# Reading a minibinder's interface with a phage connector protein, swap by swap

## The starting design

The starting design is an 87-residue minibinder that lays two helices and their connecting loop against a phage gp6-like head-tail connector protein from Pseudovibrio. All structures and binding outcomes here are computed predictions, not laboratory measurements.

Target sequence: MSLIELEEVKQHLSISHSYDDVLLTSLIRTAETYAGRYLRCDFGVEFPDGVAEPIKTALSIHIHALYRGRSGETSTGTARLPPGYEVMMAPYRNLAG

Starting binder: SPSPAARRRARRRFLRQKRAFRAGQKAIASDPEYADFYLEELMKMYRRDLEKNKEAIGGSDEALERELEEFRRERERLERERRAAQQ

This is the structural model for those sequences.
Amino acid sequence: MSLIELEEVKQHLSISHSYDDVLLTSLIRTAETYAGRYLRCDFGVEFPDGVAEPIKTALSIHIHALYRGRSGETSTGTARLPPGYEVMMAPYRNLAG
Amino acid sequence: SPSPAARRRARRRFLRQKRAFRAGQKAIASDPEYADFYLEELMKMYRRDLEKNKEAIGGSDEALERELEEFRRERERLERERRAAQQ
């Protein structure tokens, strides 16, 4: 299940070309996988109407950092996340239902 | 029109989202390396959220602009606090 669309990401990153579409798609999958493990939740159960906009924003910030190389450390799950990611995700972490 | 219970539920959901955006703004504003890259983008994302949740804020463009103005003022306050803390 896609949590954020490629065109949304391209709009956020101000990308008007398609040269990096394959790369961006890979980064989206990475960011979505990380978010699922970070929140420890089933998005279909917790967000039946779609993920909340703060979650999409945190995903966009994360993808932006990956695309520009700022985070660099995506393979460990403990890589430096951009400021704002953790606090925006916090209300959705440990949801009791 | 939605039931009173449905309206209260939508309002609570929006307020949770608003809290998340304000916490994100505070964290980003406190990091000078990231502030220039993200604060304007965060404002654009919050506007998108307000448009999607327009009913929860009163349904008018005026209510949307009021929320954005509040968010912008908070950004300015946070940037002043950061500069003061660096004295």

On the binder's first helix, Ala20 and Phe21 sit against target Pro54 and Met88. The loop rests by target Pro82 and Pro83. On the second helix, Tyr38 hydrogen-bonds to target His64, and Lys52 forms a salt bridge with target Glu53.

Each mutant is built from, and compared with, the best binder so far: the template.

## Y34R

Does Y34R help or hurt?

Result: It hurts predicted binding. In the binder's loop, Tyr34 lies against target Pro82 and Pro83, whereas the mutant cannot be placed reliably. Aromatic rings pair well with prolines, and charged arginine may be a poor substitute.

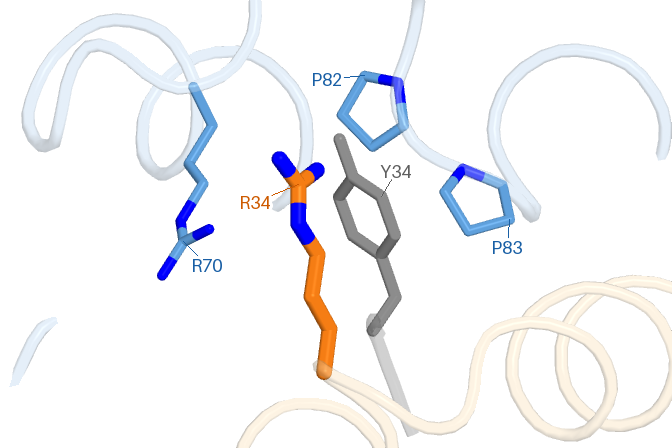
Y34R overlaid on the template's pose, with the old side chain gray, the new one orange, and target Arg70, Pro82 and Pro83 blue. Dashes in these pictures mark polar contacts in a single prediction; the text goes by what most predictions agree on, which may be fewer bonds.

## L42N

Does L42N leave binding intact?

Result: No, predicted binding suffers. Leu42, on the second helix, touches target Met88; with asparagine, the binding position becomes uncertain. A polar amide probably sits poorly beside that greasy methionine.

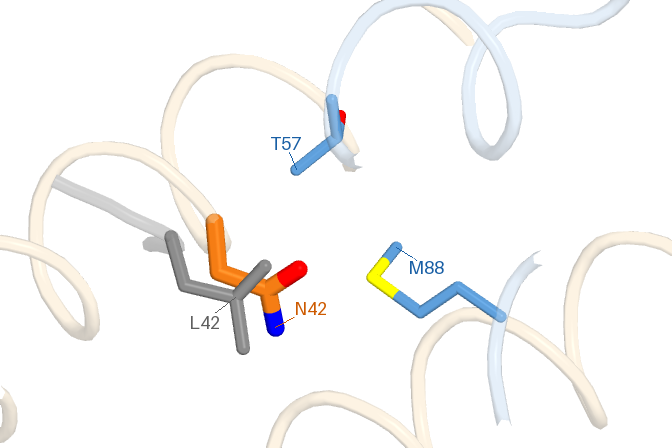
L42N beside target Thr57 and Met88.

## R16V

Compared with the template, does R16V improve binding?

Result: Yes, predicted binding improves. On the first helix, Arg16 contacts target Pro91 and Tyr92, while valine keeps only Pro91. A compact side chain may suit these rings, though the contacts alone don't explain the gain. R16V joins the template.

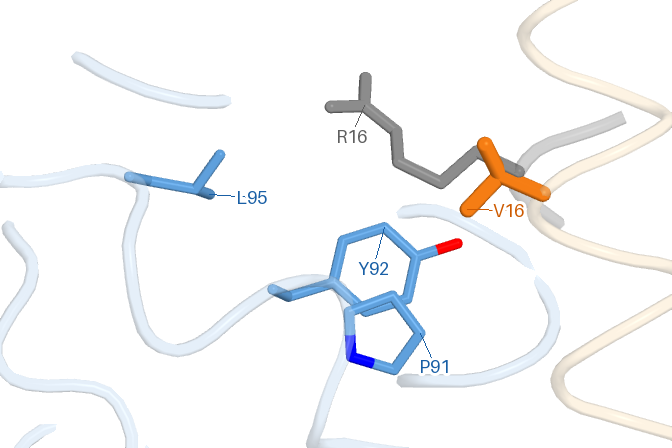
R16V near target Pro91, Tyr92 and Leu95.

## L42Y

Does L42Y help or hurt?

Result: It hurts badly in the prediction. Leucine's contact with target Met88 gives way to a complex with no dependable arrangement. Tyrosine's ring is probably too bulky for this spot.

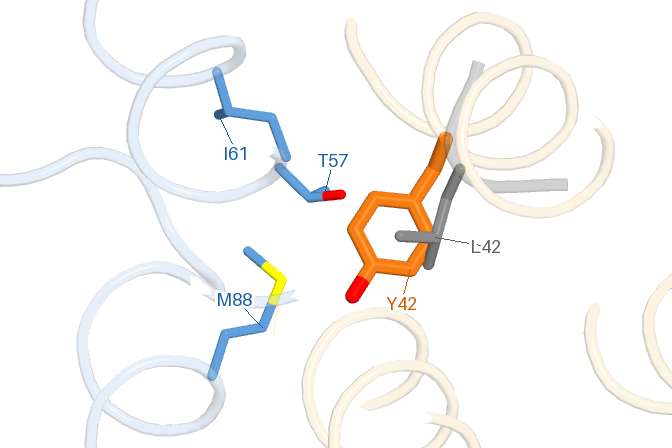
L42Y with target Thr57, Ile61 and Met88.

## Q17D

Does Q17D leave binding intact?

Result: Yes, and predicted binding improves. Like glutamine, aspartate rests on target Pro54 from the first helix, but it adds a hydrogen bond to target Tyr92. Carboxylates are good partners for a tyrosine hydroxyl, which may outweigh the lost contacts of binder Val16 with target Pro91 and binder Phe21 with target Met88. The swap is kept.

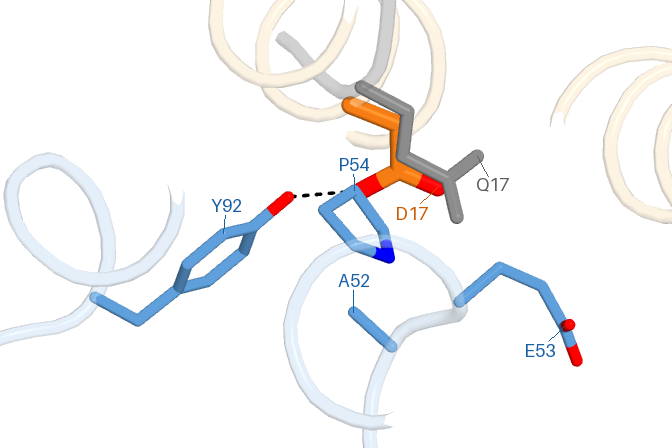
Q17D among target Ala52, Glu53, Pro54 and Tyr92.

## L42V

Does the L42V mutant bind better than the template?

Result: Yes, it is predicted to. Valine gives up target Met88 and only grazes target Thr57. Elsewhere, binder Arg48 loses its hydrogen bond to target His12 and its packing against target Glu53, while binder Lys52 escapes the like charge of target Lys56. A smaller residue may let the helix settle more comfortably. L42V carries forward.

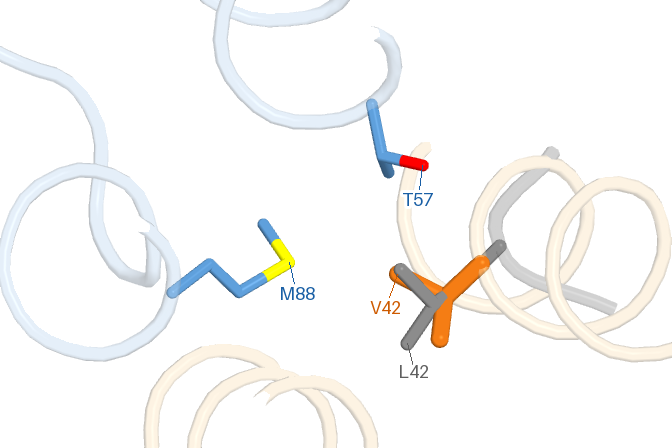
L42V beside target Thr57 and Met88.

## M45R and R48L

Do M45R and R48L together help or hurt?

Result: Neither, as modelled. On the second helix, Arg45 retains methionine's contacts with target His12, Lys56 and Thr57 and hydrogen-bonds to target Ser60. It also takes over Arg48's salt bridges to target Glu8 and Glu53, along with its closeness to the positive Lys56. Leu48 merely brushes Glu53. The charge seems simply to have moved, and the template stays.

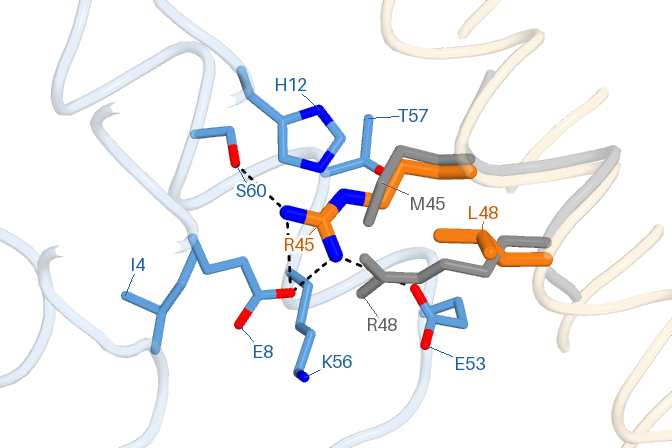
M45R and R48L facing target Glu8, His12, Glu53, Lys56, Thr57 and Ser60.

## D17L and Y34V

Do D17L and Y34V leave binding intact?

Result: No, predicted binding falls sharply, and no convincing complex emerges. Leucine cannot make Asp17's hydrogen bond to target Tyr92, and valine lacks the ring that Tyr34 lays on target Pro83. Either swap, or both, could be responsible.

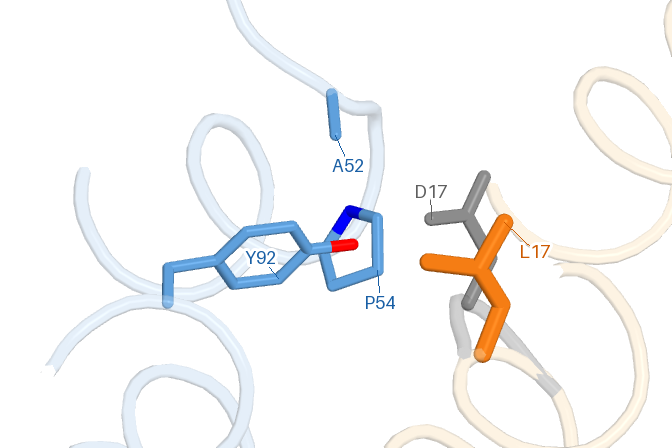
D17L near target Ala52, Pro54 and Tyr92.

## E33D

Does E33D improve on the template?

Result: No, predicted binding is on a par. Glu33, in the binder's loop, forms a salt bridge with target Arg68, while the shorter aspartate finds no lasting partner. That bridge apparently adds little. The template keeps Glu33.

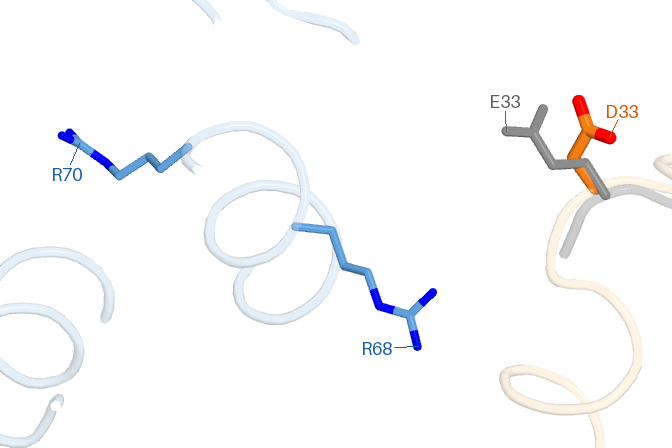
E33D near target Arg68 and Arg70.

## Y34Q and E41L

Do Y34Q and E41L help or hurt?

Result: They help predicted binding. Gln34 trades tyrosine's contact with target Pro83 for target His64 and Arg68. On the second helix, Leu41 loses glutamate's hydrogen bond to target His12 but still lies against that residue and also reaches target Thr57. Nonpolar packing, a better-seated loop or both may contribute; neither swap is tested alone. Both enter the template.

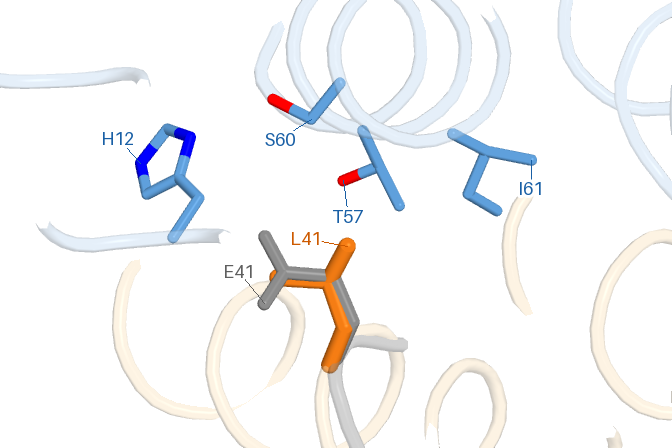
E41L with target His12, Thr57, Ser60 and Ile61.

## V16K

Does V16K leave binding intact?

Result: Yes, predicted binding is essentially untouched. In this template Val16 touches target Tyr92, and lysine spans both that ring and target Pro91, with no evident benefit. Positive charge alone therefore seems unlikely to explain arginine's poorer showing here. Valine stays.

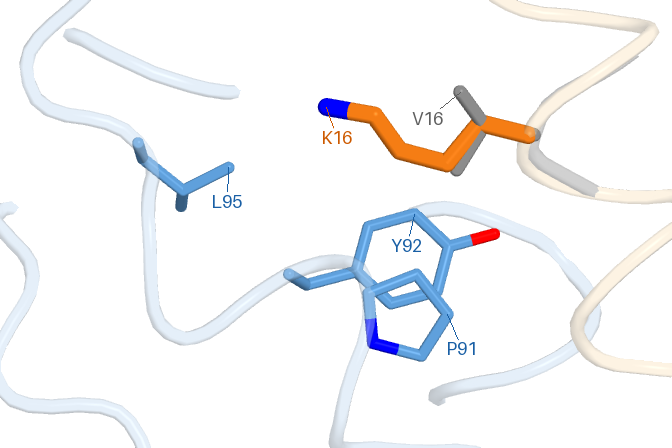
V16K near target Pro91, Tyr92 and Leu95.

## R48A

Compared with the template, does R48A bind better?

Result: No, computed binding is about level. Binder Arg48 forms salt bridges with target Glu8 and Glu53, while alanine makes no consistent contact. Repulsion from nearby target Lys56 may offset what those bridges offer. The template is unchanged.

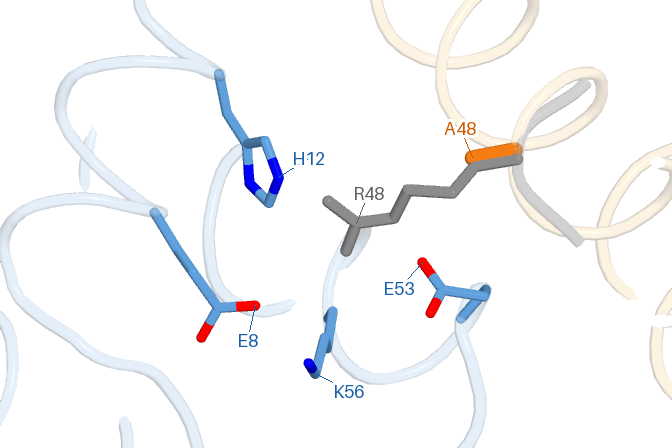
R48A facing target Glu8, His12, Glu53 and Lys56.

## V42T

Does V42T help or hurt?

Result: Neither, by prediction. Both side chains just skim target Thr57, and valine is retained. Threonine shares valine's shape but carries a hydroxyl. Since leucine, asparagine and tyrosine all fare less well, a small side chain branched next to the backbone seems to matter more than polarity.

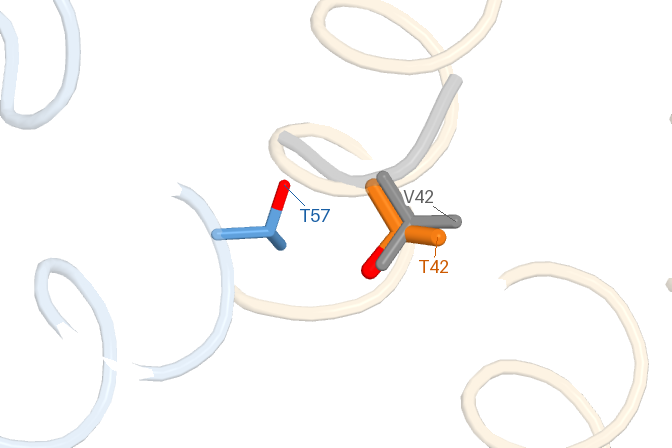
V42T beside target Thr57.

## D17Y and A20M

Do D17Y and A20M leave binding intact?

Result: No, they severely impair predicted binding, leaving the binder's placement unresolved. Binder Ala20 nestles among target Pro54, Met88 and Tyr92, where methionine may not fit. Tyrosine, meanwhile, replaces the carboxylate that bonds to target Tyr92. The two effects cannot be separated.

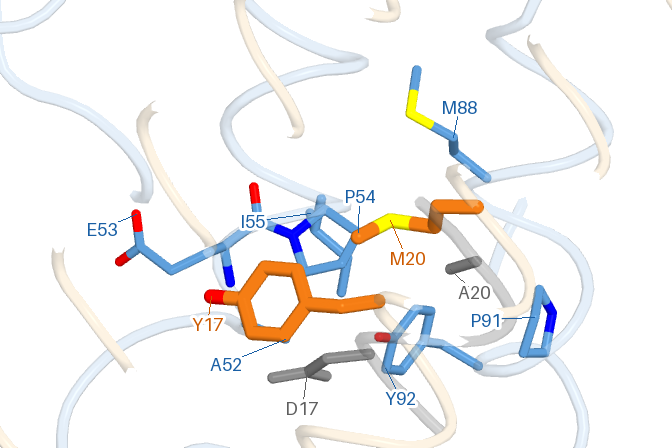
D17Y and A20M overlaid on the template's pose, near target Pro54, Met88, Pro91 and Tyr92.

## F21D

Does F21D bind better than the template?

Result: No, predicted binding declines steeply. Binder Phe21 covers target Glu53 and Pro54, while aspartate touches only Pro54. The swap removes a broad nonpolar surface and puts a negative charge near a glutamate, and both probably cost something.

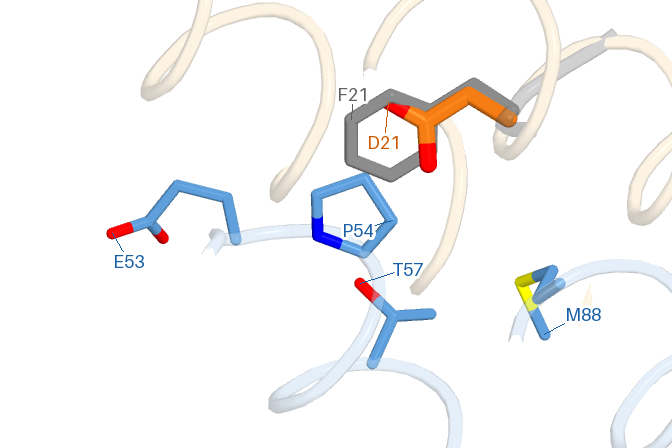
F21D with target Glu53, Pro54, Thr57 and Met88.

## F21Y and L41F

Do F21Y and L41F help or hurt?

Result: They hurt predicted binding. Tyr21 keeps phenylalanine's contacts and adds hydrogen bonds to target Thr57 and the backbone of target Glu53. Phe41 extends leucine's reach to target Ser60 and Ile61, and binder Tyr38 gains target Pro82.

However, binder Ala20 leaves target Tyr92, binder Phe37 leaves target Leu13, and binder Arg48 loses its bridge to target Glu53. The extra bulk of either swap may shift the binder off its seat. Neither is kept.

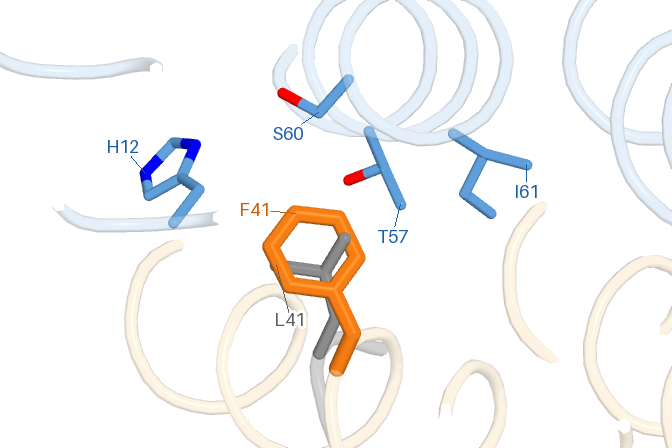
L41F with target His12, Thr57, Ser60 and Ile61.

## The resulting design

The best design carries R16V, Q17D, Y34Q, E41L and L42V. It has a confidently modelled interface and is predicted to bind far better than the start.

Final binder: SPSPAARRRARRRFLVDKRAFRAGQKAIASDPEQADFYLELVMKMYRRDLEKNKEAIGGSDEALERELEEFRRERERLERERRAAQQ

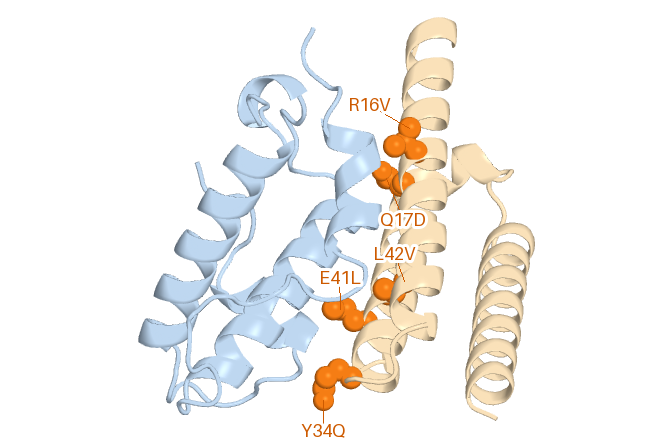
The final complex, with the target pale blue, the binder pale orange and side chains that differ from the start as orange spheres.

## What this target wants

On the binder's first helix, the predictions favor Phe21 over target Glu53 and Pro54, and Asp17 bonded to target Tyr92. Small Ala20 fits between them, though its role is never tested alone. At position 16, valine beats arginine, and lysine matches valine.

On the second helix, they favor compact valine or threonine at 42, and Leu41 against target His12 and Thr57 in combination with the loop's Gln34. Binder Phe37 and Tyr38 supply aromatic packing around target His64, though neither is varied. The salt bridges from binder positions 33 and 48 each appear dispensable.

The predictions argue against aspartate at 21, arginine at 34, and asparagine or tyrosine at 42, as well as the pairs D17L with Y34V, D17Y with A20M, and F21Y with L41F. On this surface, they reward a comfortable fit more than added contacts.